# Fitting an antibody to a charged, helical surface

How does an antibody grip a surface where charged side chains, hydrophobic groups and exposed backbone lie side by side? Burying a nonpolar group pays, but stripping water from a polar one costs energy unless a new partner replaces it. That is the problem posed by our target, a carboxymuconolactone decarboxylase family protein from Hyphomicrobiales.

Target: MAIDLDRIPSTYLQDYHPEVGDSFKAMRQAIATGPLDYETCEYIVIASFAQAGFEEPLKIHVTRMLNRGTPIANVKHAVEVTLGATTPLFAVVRALRWIDEAVAENAKA

Starting antibody Fv: VH: QVQLQQSGPELVRPGVSVKISCKGSGYTFTDYPIHWVKQSHAKSLEWIGVFYTKYDAPNYNQKFKGRATMTVDKSSSTAYMELARLTSEDSAIYYCARGTDYGRPYYSMDYWGQGTSVTVSS VL: DIVLTQSPASLAVSLGQRATISCRASESVEFWELDYLNWFQQKPGQPPKLLISAASKLQSGVPARFIGSGSGTDFSLNIHPVEEDDTAMYFCQQDTKQPLTFGGGTKLEIK

Modelled complex:
């Protein structure tokens, strides 16, 4: 199913409570001033969603990376590198399947 | 100083192809994608697509897929866009523009070429 | 495709006054940290010039009298005070979702 950008958590929060939504954006913008480049930061974020089992935010961020031209293989590898550290095999494979679903959904949109 | 220098004006007959060049200088060419944008006489702007120089891959607006071909020669820091089977509807100014640095979250087409006028006459 | 609707199509403003240009998106242009809505100025015979990115972030070398605001689907560009050099076409543009799309443009004239 295609990602509905009007329903992602940050968009919902911005519409519901603008002061809080603005503060969340400001916090994310501040984090982005650090030394790691945008793609590296997004790989870390996606791998963290994979480990936590957060399907919706994982797919949202994967779709954003695809629309910026990031190869799907790079996104998958970011998840794979956590195997054997904190992310067990089933969670890695589950996330890889979610990434495949996001690719298929993005191709239909 | 960042500069995108496009090839000169084209006057062509219907049914032929045109290939426009866009040479980048003053920056690391492979750190930024290159976009192509059409502007018709009605002043409307249409995105043709983007070439991801880092990944050596294009993505096309579906409206132009199959007619537009974007390529890059990294050794000369030059992007190309070829448009096939031209009609009078393709008469327009075509721009290349540098997109966002892959390492930054901000989106901008911050530097644009001077434009290439294509006139398709019968 | 995200449709951007600009209003008005043309605008005449007295020197030193305020010009307000609206851009409404058919879907949210927000993603996590930013609203991916840009503003461009285009003078005759020139390419578009980036004024504002991410709804409100002023591009280097652009005067502070250009102010972008809004979020989600509703955005505006305010120019105050308006100067003679501001006579141009103005476009909003989104890069949240491909294909990237532009508004239809607003012509600003100084009367």
């Amino acid at each position: 199913m295609a990602i509905d950008l009007d329903r992602i958590p940050s968009t919902y929060l911005q519409d519901y409570h603008p002061e809080v939504g603005d503060s969340f954006k400001a916090m994310r913008q501040a984090i982005a001033t650090g030394p790691l480049d945008y793609e590296t930061c997004e790989y870390i974020v996606i791998a963290s969603f994979a480990q936590a089992g957060f399907e919706e935010p994982l797919k949202i961020h994967v779709t954003r990376m695809l629309n910026r031209g990031t190869p799907i293989a790079n996104v998958k590898h970011a998840v794979e590198v956590t195997l054997g550290a904190t992310t067990p095999l089933f969670a890695v494979v589950r996330a890889l399947r979610w990434i495949d679903e996001a690719v298929a959904e993005n191709a239909k949109a | 100083q960042v500069q995108l220098q496009q090839s000169g004006p084209e006057l062509v007959r219907p049914g032929v192809s045109v290939k426009i060049s866009c040479k980048g200088s003053g920056y690391t060419f492979t750190d930024y994608p290159i976009h192509w944008v059409k502007q018709s006489h009605a002043k409307s702007l249409e995105w043709i697509g983007v070439f991801y120089t880092k990944y050596d891959a294009p993505n096309y607006n579906q409206k132009f897929k199959g007619r537009a071909t974007m390529t890059v020669d990294k050794s000369s820091s030059t992007a190309y866009m070829e448009l096939a089977r031209l009609t009078s509807e393709d008469s327009a100014i075509y721009y290349c523009a540098r997109g966002t640095d892959y390492g930054r979250p901000y989106y901008s087409m911050d530097y644009w070429g001077q434009g290439t006028s294509v006139t398709v006459s019968s | 495709d995200i449709v951007l609707t600009q209003s008005p199509a043309s605008l005449a403003v007295s020197l030193g006054q305020r010009a307000t240009i609206s851009c409404r998106a058919s879907e949210s242009v927000e993603f996590w940290e930013l609203d991916y809505l840009n503003w461009f100025q285009q003078k005759p015979g020139q390419p578009p010039k980036l004024l504002i990115s991410a709804a409100s972030k002023l591009q280097s070398g652009v005067p502070a009298r250009f102010i972008g605001s809004g979020s989600g689907t509703d955005f505006s560009l305010n120019i105050h005070p308006v100067e003679e050099d501001d006579t141009a076409m103005y476009f909003c543009q989104q890069d949240t979702k491909q294909p990237l799309t532009f508004g239809g443009g607003t012509k600003l004239e100084i009367k």

All structures and binding effects here are computed, and none has been measured. Antibody residues carry HC (heavy chain) or LC (light chain) and are numbered sequentially along each chain; unprefixed residues belong to the target. Each mutant is compared with the template, the best design so far.

## 1. The third CDR of each chain

Problem: How would binding shift if the antibody took on HC Arg104Met, HC Tyr107Ala and LC Asp95Ala?

Solution: It is predicted to weaken sharply, so we keep the template. Originally, HC Arg104 hydrogen-bonds through its backbone to Arg68, HC Tyr107 packs against that arginine, and the LC Asp95 backbone bonds to Arg64. The mutant cannot be placed reliably, and we cannot single out a culprit.

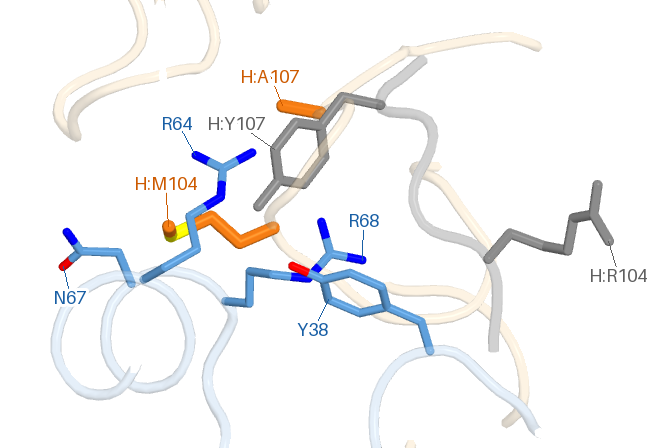
HC Arg104Met and HC Tyr107Ala laid onto the template's pose near Arg64 and Arg68, with old side chains gray, new ones orange and target residues blue. In every panel, a dashed line is a polar contact in that particular model; the discussion ignores those that don't recur across predictions.

## 2. CDR-H2 and CDR-L3

Problem: If we make HC Ala57Asn and LC Thr96Asn, do we lose affinity?

Solution: No, we are predicted to gain it, and this mutant becomes the template. LC Asn96 keeps threonine's backbone hydrogen bond to Arg64 and adds one from its side chain, whose amide oxygen is a natural acceptor for arginine. HC Asn57 just reaches Gly69, where alanine had no steady contact. Elsewhere, HC Tyr102 gains a backbone bond to Arg68 and LC Phe31 reaches Ile8, while some LC packing fades. Either change could be responsible.

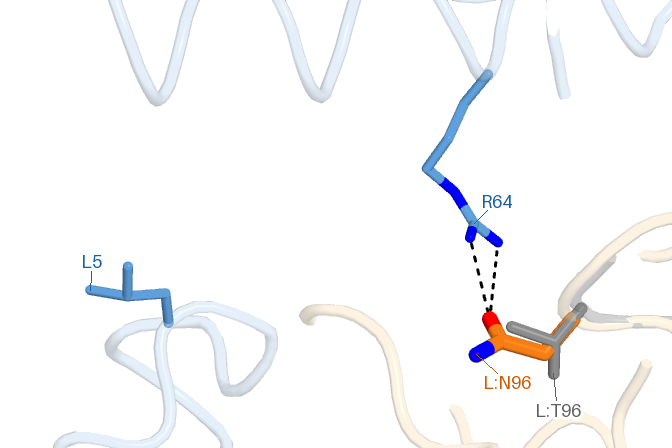
LC Thr96Asn with Leu5 and Arg64.

## 3. Aromatic rings in CDR-H3 and CDR-L1

Problem: Would HC Tyr107Leu, LC Phe31Lys and LC Tyr36Phe count as affinity-maturing changes?

Solution: No, they severely erode predicted affinity, and the template stays. Before the changes, HC Tyr107 rests on Arg68, LC Tyr36 grazes Arg64, and LC Phe31 nestles among Ile8, Ile60, His61 and Arg64. No dependable pose emerges afterwards. A lysine between isoleucines and an arginine is a plausible suspect, though it is not tested alone.

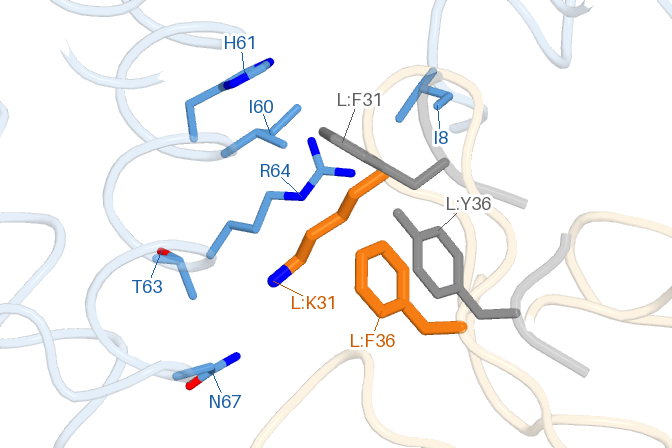
LC Phe31Lys and LC Tyr36Phe with Ile8, Ile60, His61 and Arg64.

## 4. A glycine and two rings

Problem: What happens to binding with HC Gly103Val, LC Phe31His and LC Tyr36Gln?

Solution: It is expected to weaken greatly, leaving the template in place. Again the pose is uncertain. Histidine is smaller and more polar than LC Phe31 and may suit the isoleucines poorly. But branched valine could also disturb the backbone bond from HC Gly103 to Tyr38, and the LC Tyr36 ring beside Arg64 is gone.

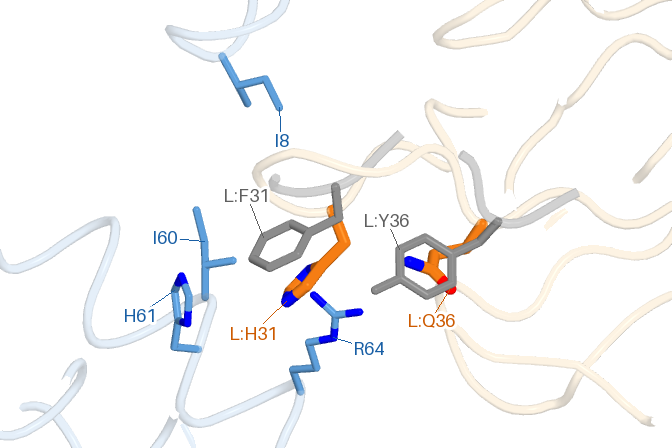
LC Phe31His and LC Tyr36Gln with Ile8, Ile60, His61 and Arg64.

## 5. Tyrosines of CDR-H3

Problem: Do HC Tyr102Asp and HC Tyr107Gly cost us affinity?

Solution: No, predicted affinity is about the same, and we retain the template. Both positions let go of Arg68, and the pose shifts. HC Asp102 packs against Asp37 and Tyr38, despite sharing the charge of Asp37, and takes over from HC Gly103 in bonding to the Tyr38 backbone. New bonds, including HC Arg104 to the Leu36 backbone, may offset the losses.

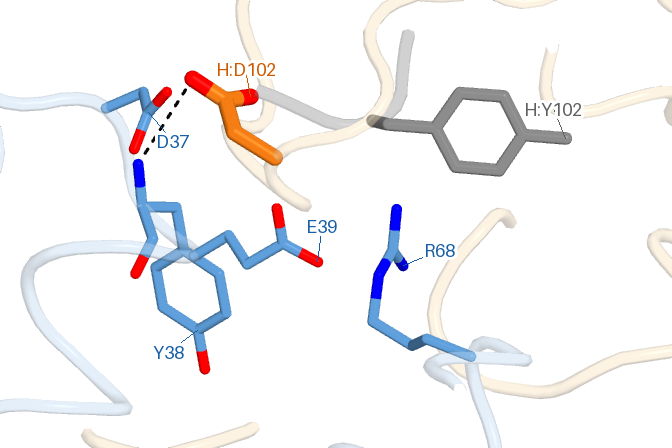
HC Tyr102Asp with Asp37, Tyr38, Glu39 and Arg68.

## 6. Side-chain size in CDR-H2 and CDR-L1

Problem: Would HC Tyr52Trp with LC Phe31Ile mature affinity?

Solution: No, modelled affinity falls, and neither change is kept. HC Trp52 still covers Arg68 and Gly69 but merely packs on Asn67, whose backbone tyrosine had hydrogen-bonded. LC Ile31 retains Arg64 while losing Ile8, Ile60 and His61, and LC Asn96 loses its bonds to Arg64. Hydrophobicity alone seems insufficient at LC position 31, where a flat ring reaches farther.

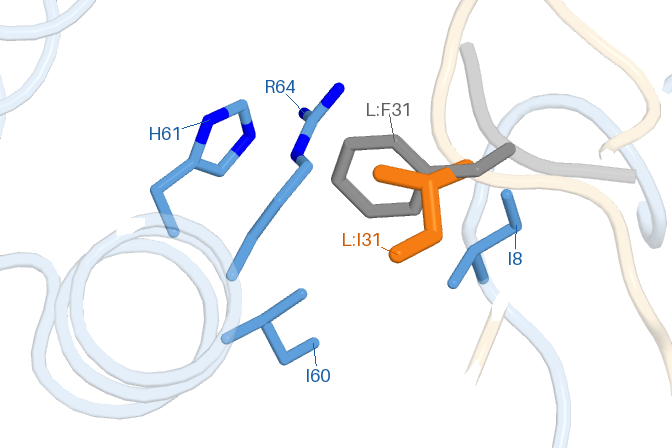
LC Phe31Ile with Ile8, Ile60, His61 and Arg64.

## 7. Aspartates in the heavy chain

Problem: How would binding respond to HC Tyr55Asp, HC Gly103Asp and HC Tyr107Ile?

Solution: It would likely weaken, so the template stands. HC Tyr55 bonds to Glu39 and lies across Gly69, Thr70 and Pro71; aspartate does neither and only brushes Asn74. In a shifted pose, HC Asp103 sits near like-charged Asp37 without the bond to Tyr38, and HC Ile107 is off Arg68. A new salt bridge from HC Lys54 to Asp37 apparently cannot compensate.

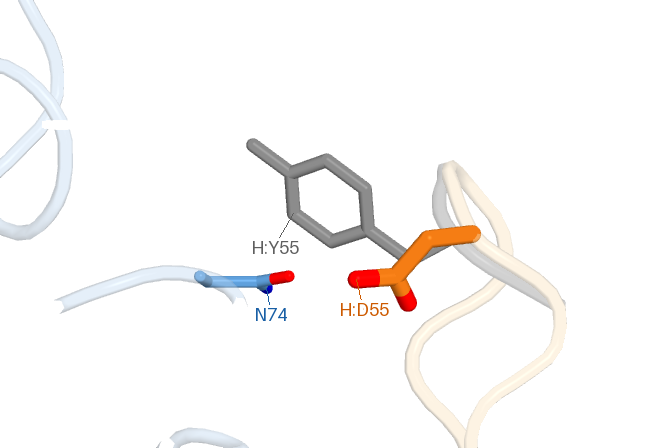
HC Tyr55Asp near Asn74, with the old antibody laid onto the new pose.

## 8. Polar residues in CDR-L1

Problem: If we introduce LC Trp32Glu and LC Tyr36Gln, do we lose affinity?

Solution: Yes, computed affinity falls steeply, and we discard the mutant. LC Trp32 packs against Phe24, Arg28, Val45 and His61. Glutamate holds only His61, with a hydrogen bond, and brings its charge close to Glu42. Neighbouring LC Phe31 also loses packing. Since LC Gln36 gives up only a marginal touch on Arg64, the missing indole is the likelier cause.

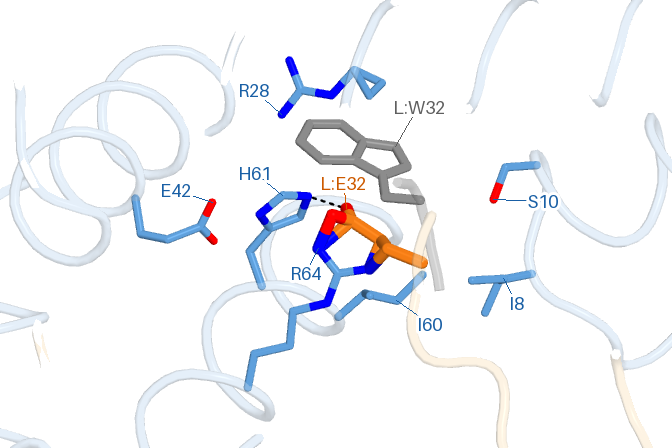
LC Trp32Glu with Arg28, Glu42 and His61.

## 9. CDR-H2 and CDR-H3

Problem: Would HC Tyr52Phe and HC Gly103Asp be considered affinity-maturing?

Solution: Yes, the prediction improves, giving us a new template. HC Phe52 forfeits the hydroxyl's bond to the Asn67 backbone but stays against Arg68 and Gly69. HC Asp103 preserves the backbone bond to Tyr38 and adds packing on Asp37. With a bond lost and like charges brought together, the contacts do not readily explain the gain.

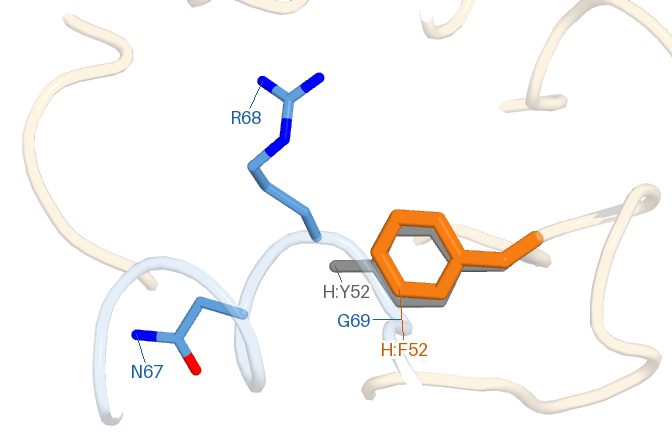
HC Tyr52Phe with Asn67, Arg68 and Gly69.

## 10. Shorter side chains in CDR-H2 and CDR-L3

Problem: How would binding shift with HC Tyr55Gly and LC Gln98Asn?

Solution: It is predicted to weaken, and the template is unchanged. HC Gly55 abandons both Glu39 and the stretch from Gly69 to Pro71. LC Asn98 still touches Asn67 but, a methylene shorter than glutamine, no longer bonds to its backbone. Other HC hydrogen bonds to Arg68 and Gly69 vanish too, suggesting a looser hold on this whole segment.

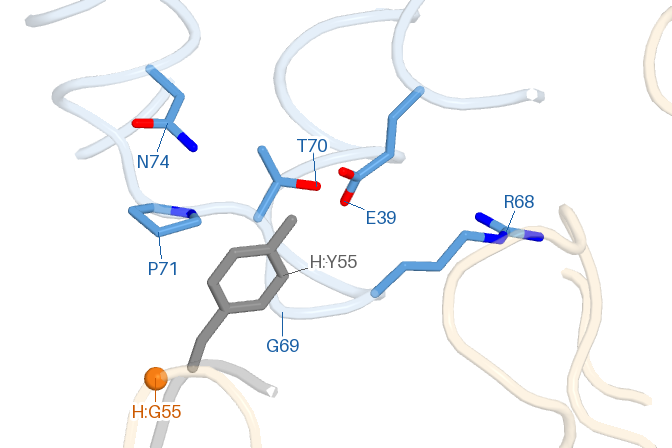
HC Tyr55Gly with Glu39, Gly69, Thr70 and Pro71.

## 11. CDR-H1 and CDR-H3

Problem: If we make HC Ile34Met, HC Arg104Leu and HC Tyr106Ser, does affinity suffer?

Solution: No, it is predicted to rise, and all three enter the template. Yet the contacts look the same: HC position 34 has no steady partner, HC Leu104 keeps the backbone bond to Arg68, and HC Ser106 skims Arg68 as tyrosine did. Removing a positive charge near that arginine might help, but this is conjecture.

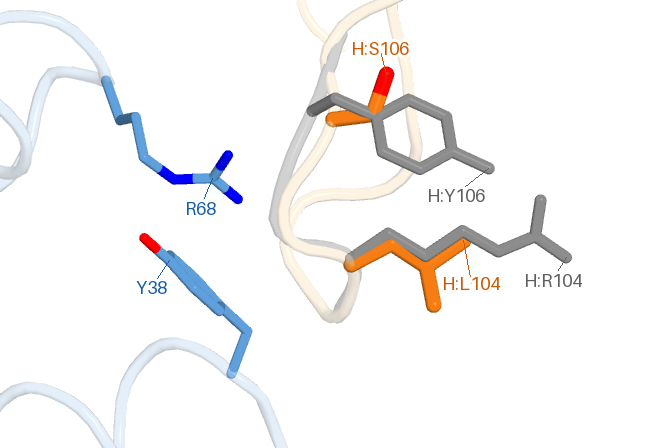
HC Arg104Leu and HC Tyr106Ser with Tyr38 and Arg68.

## 12. Original residues in the heavy chain

Problem: Would the reversions HC Phe52Tyr, HC Asn57Ala and HC Asp103Gly mature affinity?

Solution: No, they erode it in the model, so the template remains. HC Tyr52 recovers its bond to Asn67. However, HC Ala57 loses the bond that asparagine now makes to the Gly69 backbone, and HC Gly103 loses packing on Asp37. The three template residues appear better as a set.

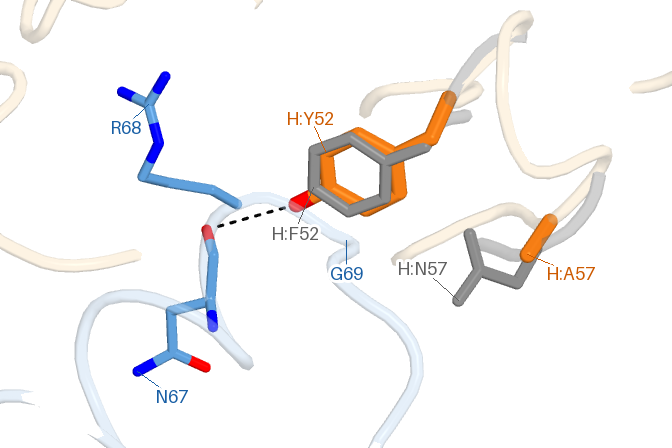
HC Phe52Tyr and HC Asn57Ala with Asn67, Arg68 and Gly69.

## 13. CDR-L1 and CDR-L3

Problem: What would LC Glu33Phe and LC Gln98Thr do to binding?

Solution: They are expected to weaken it greatly, and we keep neither. LC Glu33 lies against Arg28 and Gln29. Phenylalanine keeps the backbone bond to Gln29 and spreads over Ser10, Phe24, Lys25 and Arg28, but LC Trp32 loses Phe24 and LC Phe31 loses Ile8. The new ring may crowd its neighbours. Meanwhile, LC Thr98 scarcely reaches Asn67, giving up glutamine's hydrogen bond.

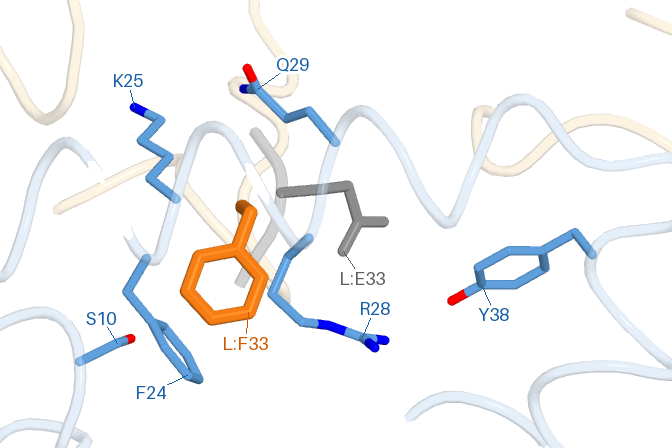
LC Glu33Phe with Ser10, Phe24, Lys25 and Arg28.

## 14. Charges along CDR-L1

Problem: Do we lose affinity with LC Ser28Gln, LC Glu30Asp and LC Glu33Arg?

Solution: Yes, predicted affinity drops heavily, and the template holds. The shorter LC Asp30 bonds to Thr11 but loses the salt bridge to Lys25. LC Arg33 keeps the backbone bond to Gln29 while placing a positive charge against Arg28, and LC Trp32 slips off Phe24. LC Gln28 adds packing on Arg7 and Thr11, apparently too little to offset the poorer charge pairing.

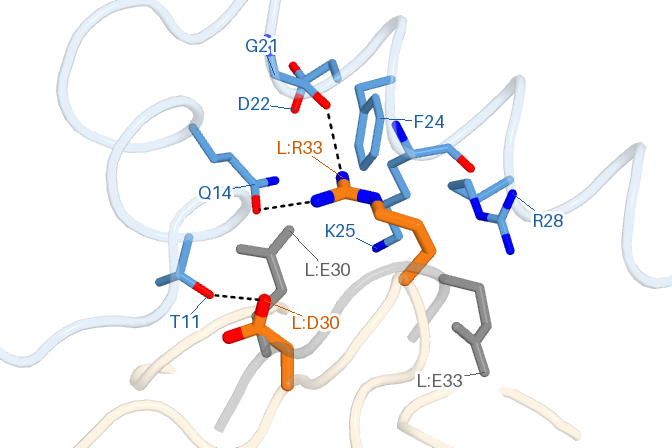
LC Glu33Arg and LC Glu30Asp with Thr11, Lys25 and Arg28.

## 15. Charges in CDR-H3 and CDR-L2

Problem: Would HC Asp103Lys and LC Gln59Glu be affinity-maturing changes?

Solution: No, modelled affinity stays roughly flat, so the template does not change. HC Lys103 removes the like-charge pairing with Asp37 while keeping the packing there and the backbone bond to Tyr38, but it forms no salt bridge. LC position 59 has no steady contact in either form. Charge at HC position 103 may matter little.

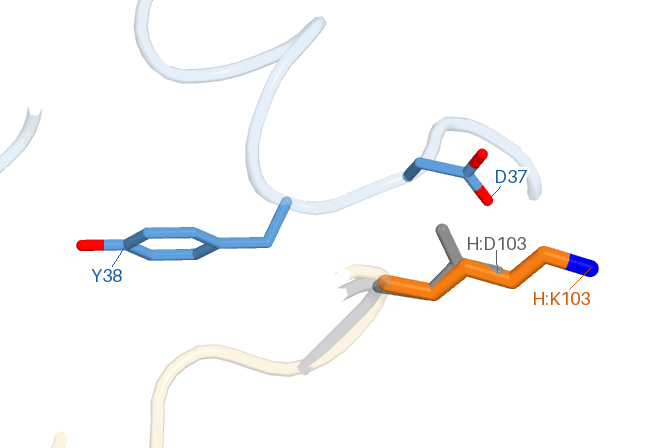
HC Asp103Lys with Asp37 and Tyr38.

## 16. Hydrophobic residues in CDR-H2 and CDR-L1

Problem: How would binding shift if the antibody took on HC Tyr55Trp and LC Leu34Ile?

Solution: It would weaken markedly, by prediction, and we stay with the template. HC Trp55 still covers Gly69, Thr70 and Pro71 but lacks the hydroxyl that bonded to Glu39. LC Ile34 loses leucine's faint contact with Lys25 and Gln29, and nearby LC Trp32 comes away from Phe24 and Phe49. The damage could arise in either chain.

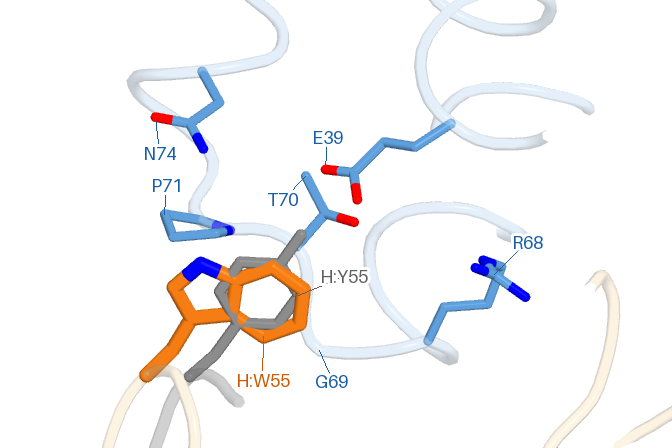
HC Tyr55Trp with Glu39, Gly69, Thr70 and Pro71.

## 17. Two heavy-chain loops

Problem: If we make HC Tyr32His, HC Asp103Lys and HC Tyr107Leu, do we lose affinity?

Solution: No, the model predicts a gain, and this mutant becomes the template. HC His32, like tyrosine, has no steady contact. HC Lys103 keeps its hold on Asp37 and Tyr38 without the charge repulsion, and HC Leu107 packs on Arg68 as the ring did. The lysine brought no gain in mutant 15, so the cause remains unclear. Leucine's acceptance here does suggest that the LC changes were the trouble in mutant 3.

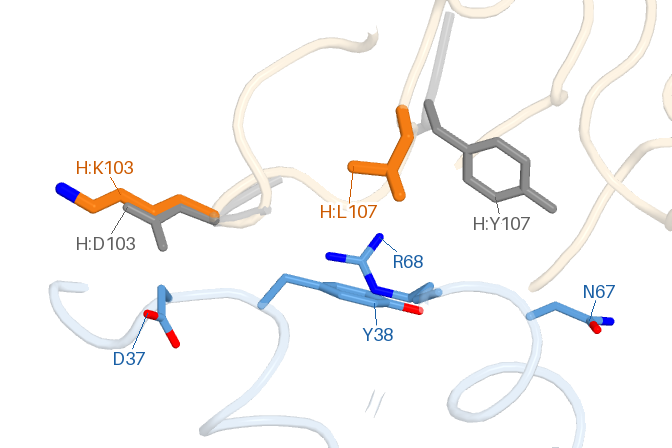
HC Asp103Lys and HC Tyr107Leu with Asp37, Tyr38 and Arg68.

## What the target wants

Mutant 17 is the best design overall, with a confidently modelled interface and predicted binding far better than at the start.

Final antibody: VH: QVQLQQSGPELVRPGVSVKISCKGSGYTFTDHPMHWVKQSHAKSLEWIGVFFTKYDNPNYNQKFKGRATMTVDKSSSTAYMELARLTSEDSAIYYCARGTDYKLPSLSMDYWGQGTSVTVSS VL: DIVLTQSPASLAVSLGQRATISCRASESVEFWELDYLNWFQQKPGQPPKLLISAASKLQSGVPARFIGSGSGTDFSLNIHPVEEDDTAMYFCQQDNKQPLTFGGGTKLEIK

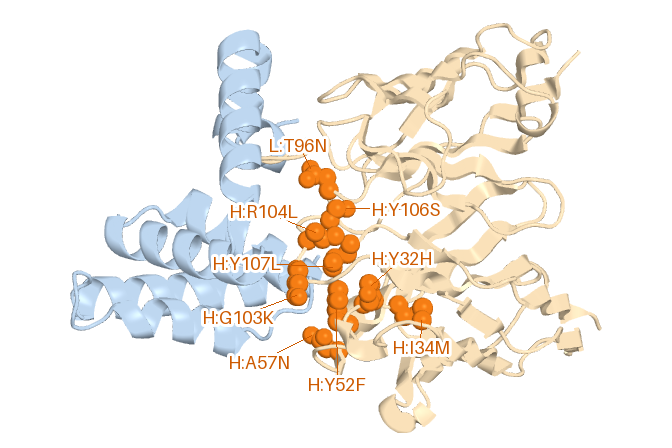
The final complex, with the target pale blue, the antibody pale orange and side chains that differ from the start as orange spheres.

Because changes came in groups, these preferences are inferences. On the light chain, the predictions favor aromatic LC Phe31 and LC Trp32 against the patch formed by Ile8, Phe24, Val45, Phe49, Ile60 and His61. They favor acidic LC Glu30, LC Glu33 and LC Asp35 around Lys25 and Arg28, and amides at LC Asn96 and LC Gln98 for Arg64 and Asn67.

On the heavy chain, they favor HC Phe52 against Arg68 and Gly69, HC Asn57 for the Gly69 backbone, and HC Lys54 paired with Glu39. HC Tyr55 supplies both a ring for Gly69 to Pro71 and a hydroxyl for Glu39. CDR-H3 holds Tyr38 and Arg68 largely through its backbone, so its side chains have more freedom: aspartate or lysine serves at HC position 103, and leucine at HC positions 104 and 107.

The predictions argue against replacing LC Phe31, LC Trp32 or HC Tyr55, shortening LC Glu30 or LC Gln98, or putting a ring or a positive charge at LC position 33.